# Side-chain replacements in a nanobody designed against a RelE/ParE family toxin

The binder covered a surface of β-strands and an adjoining loop, where aromatic and aliphatic side chains lay among lysines and arginines. This surface belonged to a type II toxin-antitoxin system RelE/ParE family toxin from Spirochaetota.

Target sequence: MDILYSEKAVKSMKKIAKGDKKSAQKIIEAIENYANNPNGAFDIKALKGNFGFFKRIRVGNYRIIFDENINVINIYDIKHRQEIYND

Starting nanobody: QVQLVESGGGVVQPGRSLRLSCAASGSTDDILVMGWYRQAPGKQRELVASIPVFPGPTNYADSVKGRFTISRDNSKNTMYLQMNSLKPEDTAVYYCYALVLGTGSDGDPEVYDYWGQGTQVTVSS

The predicted pose of the binder on its target:
């Protein structure tokens, strides 16, 4: 599958690469591995709304937000998991 | 949070044109898709057209293909629907819609639907 990155996804990856280079490398590897074999072992969750078939892949503390068509994966953003406080 | 405000509705004769606008404000950087839905009296709300913020294909309902054109102006956070060759069957309230990326209660990403208040389009002879 071909991989397309939104402007926002590129900006997010640049920020991550500056502050957390190891995670940036793992995110790139996960995206490329998914594009080569989407049936592999990935932590995927569908994001449900009134429109679209958006999904996220979990990679450590990050979430890759994407959708896909035949032969193309579209990367919309990469988000850091927000820390939550437990009792 | 995203706020959507529609304008451009009205009453026109068949065969005429209207242009709808939807201004988005608030957390507009997290919008994934925008679109227009419509609801005629006694009918379910239906998708008319959608446009992704990512470079990709626009989508249209079969009933409006070739007559309606959706577009966006990113510099103004405004979406448009050019409605040509209007028919009485196009009479409806038209709603601006946005699908927005957010954070769920568990800190994982979720998507949220945002709607405008709607603008009436009436096509009658």
């Amino acid at each position: 599958m071909d991989i397309l990155y939104s402007e926002k996804a590129v900006k997010s990856m640049k920020k991550i690469a500056k502050g957390d280079k190891k995670s940036a490398q793992k995110i790139i590897e996960a995206i490329e591995n998914y594009a080569n074999n989407p049936n592999g072992a990935f932590d995927i969750k569908a994001l449900k709304g009134n429109f679209g078939f958006f999904k996220r892949i979990r990679v450590g503390n990050y979430r890759i937000i994407f959708d896909e068509n035949i032969n193309v994966i579209n990367i919309y953003d990469i988000k850091h998991r927000q820390e939550i406080y437990n009792d | 949070q995203v706020q959507l405000v529609e304008s451009g509705g009205g009453v026109v004769q068949p065969g005429r044109s209207l242009r709808l606008s939807c201004a988005a404000s608030g957390s507009t950087d997290d919008i994934l898709v925008m679109g227009w839905y419509r609801q005629a009296p006694g009918k379910q709300r239906e998708l008319v057209a959608s446009i992704p913020v990512f470079p990709g294909p626009t989508n249209y309902a079969d009933s409006v293909k070739g007559r309606f054109t959706i577009s966006r102006d990113n510099s103004k956070n405004t979406m448009y629907l050019q409605m040509n060759s209007l028919k009485p069957e196009d009479t409806a309230v038209y709603y601006c819609y946005a699908l927005v990326l957010g954070t769920g209660s568990d800190g994982d990403p979720e998507v949220y639907d945002y709607w405008g208040q709607g603008t009436q389009v009436t096509v009658s002879s």

Residues were numbered sequentially along each chain, without an antibody numbering scheme. All structures and all effects on binding came from computation, not experiment. Each variant was made from, and compared with, the best design so far, called the reference. Replacements were always in the binder.

## 1. L32F, F54W and P109N

In the starting design, Leu32 (CDR1) lay against target Phe54 and Tyr76. The binder's own Phe54 (CDR2) covered target Leu4, Tyr5, Ser6, Asn74 and Tyr76, while Pro109 (CDR3) met target Arg56, Arg63 and Ile65.

The variant's predicted binding fell far below the reference's. No reliable binding arrangement emerged, so the new contacts were unknown. The larger aromatics may have crowded their sites, but no single replacement could be blamed.

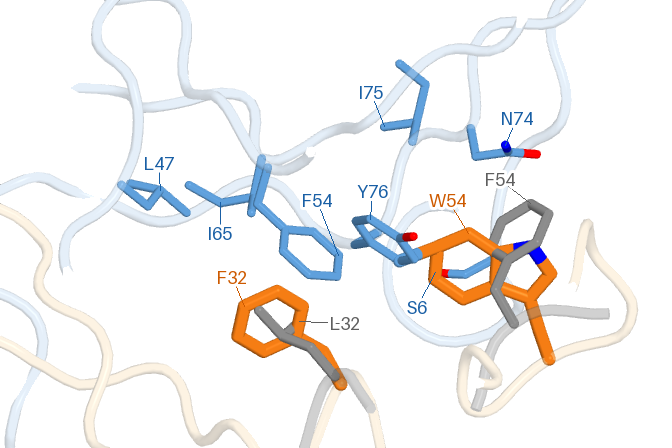
F54W and L32F near target Phe54, Ile65 and Tyr76, with old side chains gray, new ones orange and target residues blue. Only one of the repeated predictions is pictured each time, with dashes for its possible hydrogen bonds; only those that persist from model to model count as bonds in the text.

## 2. L101I

Leu101 (CDR3) rested on target Ile65 and Lys79. The replacement made no appreciable difference to modelled binding and was not kept. Isoleucine reached the same partners, suggesting that the site accepted either branching pattern.

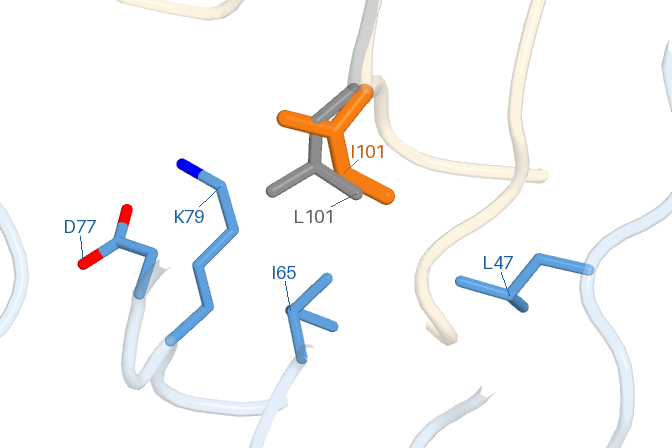
L101I beside target Ile65 and Lys79.

## 3. F54N, Y97S and L101R

Binder Phe54 and Leu101 made the contacts described above, and Tyr97 (CDR3) lay against target Asn50 and Phe51. With these replacements, the target was predicted to be held far more weakly.

Asn54 retained only target Ser6, while Ser97 hydrogen-bonded to target Asn50 and still met Phe51. Arg101 paired with target Asp77 and Asp87 but approached the like charges of Lys8 and Lys79, which lost their salt bridges to binder Asp30. Reduced aromatic packing and disturbed charge pairing may both have contributed.

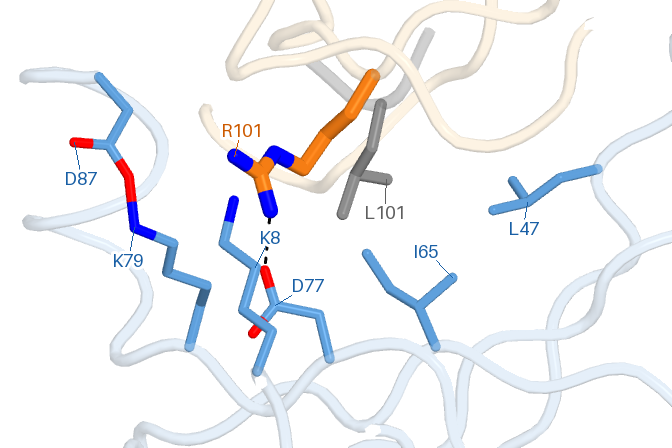
L101R among target Lys8, Ile65, Asp77, Lys79 and Asp87.

## 4. P52K

Pro52 (CDR2) only grazed target Tyr76. Binding was expected to be stronger for this variant, which became the reference.

Lys52 lay along target Phe53 and formed a salt bridge with Asp67. Binder Phe54 also gained a backbone hydrogen bond to target Tyr76. Lysine probably suited the site because its long hydrocarbon stem could cover a ring while its charged tip reached a carboxylate.

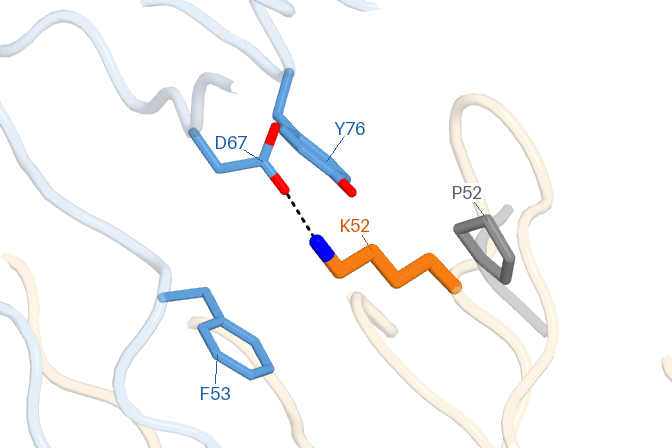
P52K with target Phe53, Asp67 and Tyr76.

## 5. D30Q, L32Q and K52Y

Asp30 (CDR1) formed salt bridges with target Lys8 and Lys79, although it sat near Asp77. Leu32 touched target Phe54 and Tyr76, and Lys52 engaged target Phe53 and Asp67.

In the prediction, this variant greatly underperformed the reference, and its placement on the target was too uncertain to assign contacts. Removing two paired charges and a hydrophobic side chain together was a plausible cause.

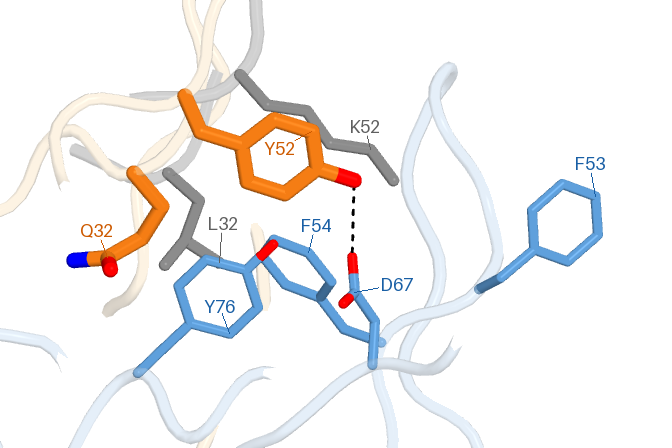
K52Y and L32Q near target Phe53, Phe54, Asp67 and Tyr76.

## 6. S50N

Ser50 (CDR2) touched target Phe51. The replacement left computed binding about the same and was not adopted. Binder Asn50 made no consistent contact, while framework Tyr37 now reached target Phe51, possibly compensating.

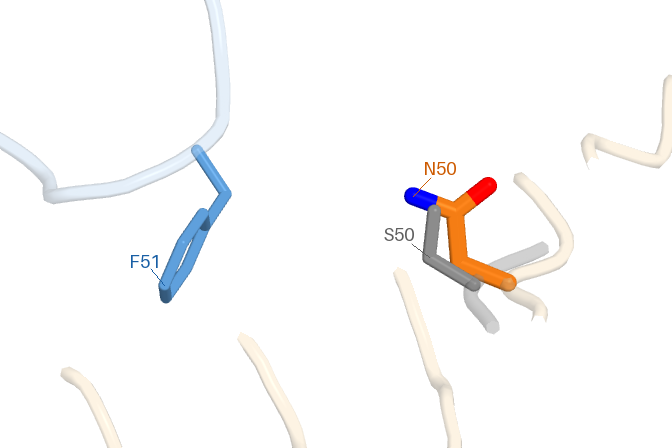
S50N next to target Phe51.

## 7. P109V, E110D and V111A

In CDR3, Pro109 lay on target Arg56, Arg63 and Ile65, Glu110 had no persistent partner, and Val111 touched target Leu47 and Lys48. The replacements were predicted to tighten the hold on the target, and all were carried forward.

Val109 kept proline's partners, and Ala111 retained only target Leu47. Asp110 now lay against target Lys48, forming a salt bridge and a hydrogen bond to its backbone. That pairing offered a likely explanation, although the replacements were not tested separately.

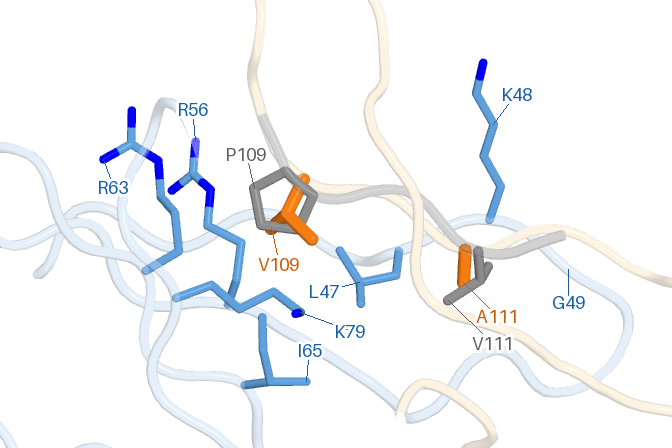
P109V and V111A near target Leu47, Lys48, Arg56, Arg63 and Ile65.

## 8. D29G, F54V and V109K

The backbone of Asp29 (CDR1) hydrogen-bonded to target Lys8. Binder Phe54 spanned target residues 4–6 and 74–76, and Val109 met target Arg56, Arg63 and Ile65. Binding was expected to be much weaker than the reference's.

Gly29 preserved the backbone bond, but Val54 reached only target Ser6. Lys109 bonded to the backbone of target Lys45 and paired with Glu83, while lying against Arg63, Ile65 and Lys79. Both the smaller side chain at 54 and a positive charge in basic surroundings were plausible liabilities.

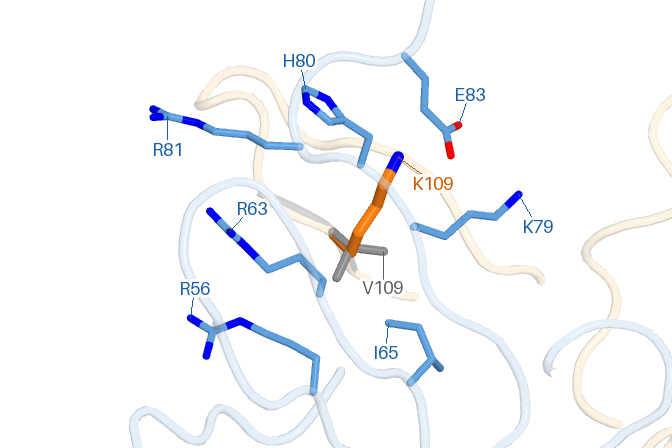
V109K among target Arg56, Arg63, Ile65, Lys79 and Glu83.

## 9. F54D, G107D and V109D

Binder Phe54 and Val109 had the same partners as before, and Gly107 (CDR3) brushed target Arg81. The variant's modelled binding ranked far below the reference's.

Asp107 paired with target Lys45, which lost its bridge to binder Asp108, and Asp109 paired with target Arg56 and Arg58. Asp54 touched target Ser6 and bonded to the backbone of Glu7 and Lys8, close to Glu7's negative charge. The added salt bridges apparently could not offset the lost hydrophobic packing.

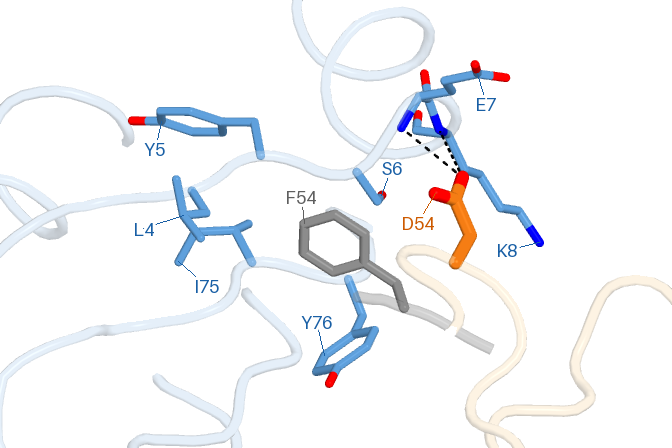
F54D near target Leu4, Ser6, Glu7, Lys8 and Tyr76.

## 10. P55G, P57A and L99Y

In CDR2, Pro55 touched target Asn74 and Pro57 had no regular partner. Leu99 (CDR3) rested on target Phe54. These replacements improved predicted binding, and the variant became the reference.

Neither Gly55 nor Ala57 made lasting contacts. Tyr99 lay against target Lys48, Gly49, Phe51 and Phe54, and hydrogen-bonded to the backbone of Lys48 and Phe51. Its ring and polar groups probably suited this loop, though removing the prolines may also have helped CDR2 settle, since binder Val53 now reached target Tyr76.

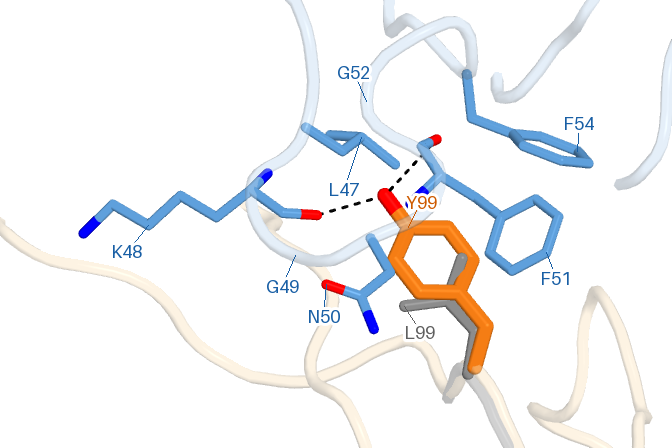
L99Y against target Lys48, Gly49, Phe51 and Phe54.

## 11. D29E

Asp29 bonded to target Lys8 through its backbone. With glutamate there, the target was predicted to be held about equally tightly, so the reference was retained. Glu29 made the same bond, as Gly29 had, consistent with an interaction that needed no particular side chain.

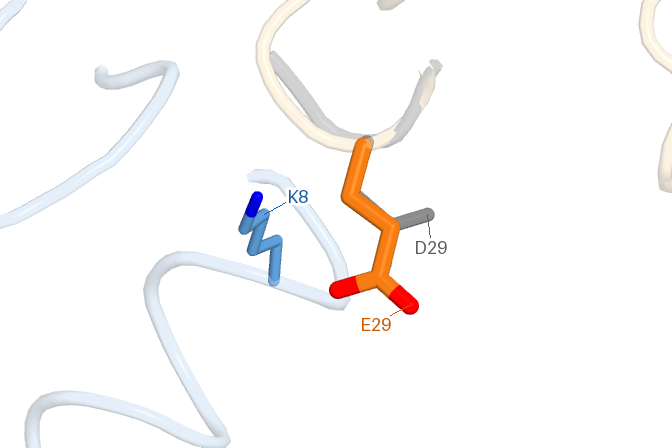
D29E beside target Lys8.

## 12. D30Q, D108E and A111Y

Asp30 paired with target Lys8 and Lys79, near Asp77 and Asp87. Asp108 (CDR3) formed salt bridges with target Arg56, Arg58 and Arg63, and Ala111 touched target Leu47. Expected binding was far weaker than the reference's.

Gln30 made only a hydrogen bond to target Lys79, although binder Asp29 now paired with Lys8. Glu108 kept all its arginine partners. Tyr111 spread over target Leu47, Lys48 and Gly49, while binder Asp110 lost its bond to the Lys48 backbone. Charge loss at 30 or crowding at 111 could have been responsible.

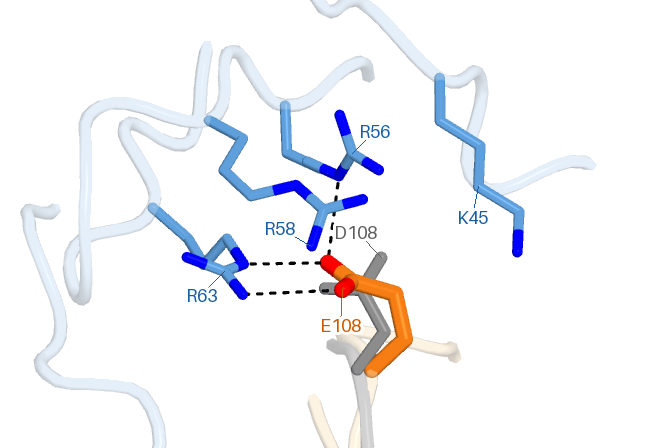
D108E among target Lys45, Arg56, Arg58 and Arg63.

## 13. V33R, V53M and A111Y

Val33 (CDR1) lay against target Phe51 and Phe54, Val53 (CDR2) against target Tyr76, and Ala111 against target Leu47. Predicted binding fell well short of the reference's, by a large margin.

Arg33 kept only target Phe51, and Met53 had no stable partner. Tyr111 again covered target residues 47–49, this time bonding to the Lys48 backbone. Binder Leu32 and Lys52 lost contact with target Ile65 and Phe53, respectively, suggesting that the larger side chains had disturbed the fit.

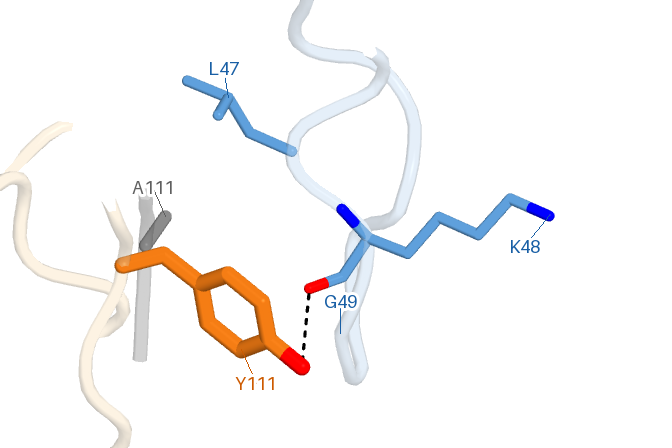
A111Y along target Leu47, Lys48 and Gly49.

## 14. Y99E, A111Q and D113L

Tyr99 lay along the target's 48–54 loop, and Ala111 touched its Leu47. Asp113 (CDR3) met target Gly49 and Asn50, bonding to the latter's backbone. The replacements made modelled binding much worse.

Glu99 retained only target Phe51, and Leu113 hardly reached target Asn50. Gln111 added contacts with target Lys48, Gly49 and Phe54, but binder Asp110 lost its salt bridge to Lys48. A looser grip on this loop was the likely cause.

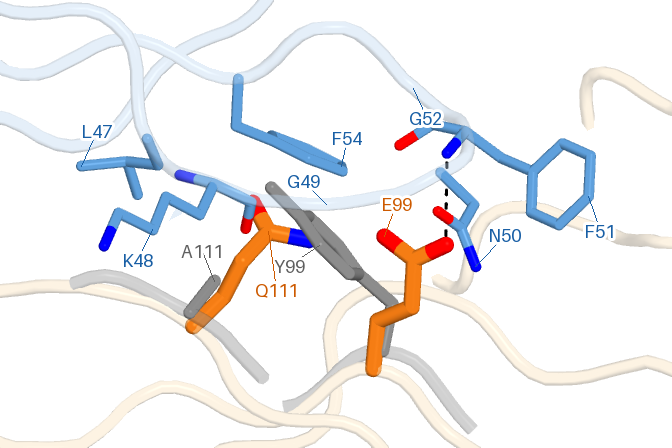
Y99E and A111Q by the target segment from Leu47 to Phe54.

## 15. D30N, Y99G and D108E

Asp30 paired with target Lys8 and Lys79, Tyr99 lined the target loop, and Asp108 engaged the three target arginines. The variant was predicted to hold the target more weakly.

Asn30 exchanged salt bridges for hydrogen bonds to the same lysines, Gly99 made no dependable contact, and Glu108 no longer paired with target Arg56. Each loss could have contributed. The contacts did not establish why the decline was milder than in variant 14.

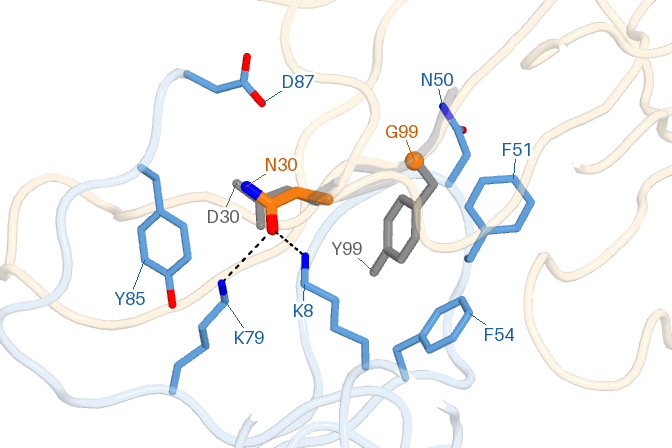
Y99G and D30N with target Lys8, Phe51, Phe54 and Lys79.

## 16. L32N

Leu32 sat against target Phe54, Ile65 and Tyr76. Binding was expected to be far weaker with asparagine there.

Asn32 retained only target Phe54, and binder Val53 lost contact with target Tyr76. A new backbone hydrogen bond between binder Thr103 and target Tyr85 did not compensate. This single replacement isolated the importance of position 32, where a polar amide probably fitted poorly among hydrophobic neighbours.

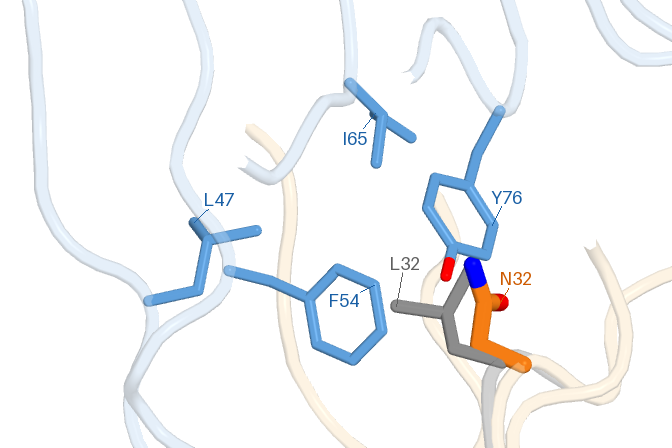
L32N among target Leu47, Phe54, Ile65 and Tyr76.

## The final design and the target's preferences

Variant 10 was the best design overall, carrying P52K, P55G, P57A, L99Y, P109V, E110D and V111A. Its predicted binding was far better than the starting design's, and its interface was modelled with confidence.

Final nanobody: QVQLVESGGGVVQPGRSLRLSCAASGSTDDILVMGWYRQAPGKQRELVASIKVFGGATNYADSVKGRFTISRDNSKNTMYLQMNSLKPEDTAVYYCYAYVLGTGSDGDVDAYDYWGQGTQVTVSS

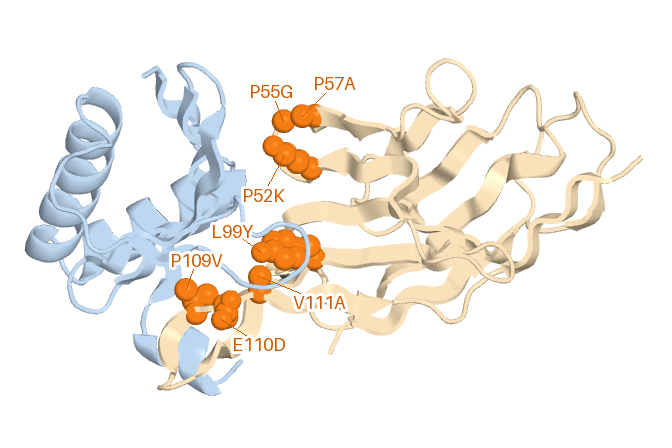
The final complex, with the target pale blue, the binder pale orange and side chains that differ from the start as orange spheres.

The predictions favored a hydrophobic centre: binder Leu32 against target Phe54, Ile65 and Tyr76, Val33 against target Phe51 and Phe54, and leucine or isoleucine at 101. The best designs kept binder Phe54 across the target's strands and placed Tyr99 along its 48–54 loop, with Asp113 bonded nearby.

Around this centre, they favored complementary charges: binder Lys52 for target Asp67, Asp30 for target Lys8 and Lys79, Asp108 for the arginine cluster, and Asp110 for target Lys48. Compact nonpolar residues suited 109 and 111, while 29 and 50 tolerated conservative changes.

The clearest thing to avoid was a polar residue at 32. Replacing binder Phe54, neutralizing Asp30, charging position 109 or enlarging Ala111 also accompanied weaker predicted binding, though only in combination with other replacements. Additional salt bridges did not rescue variants that had given up hydrophobic packing.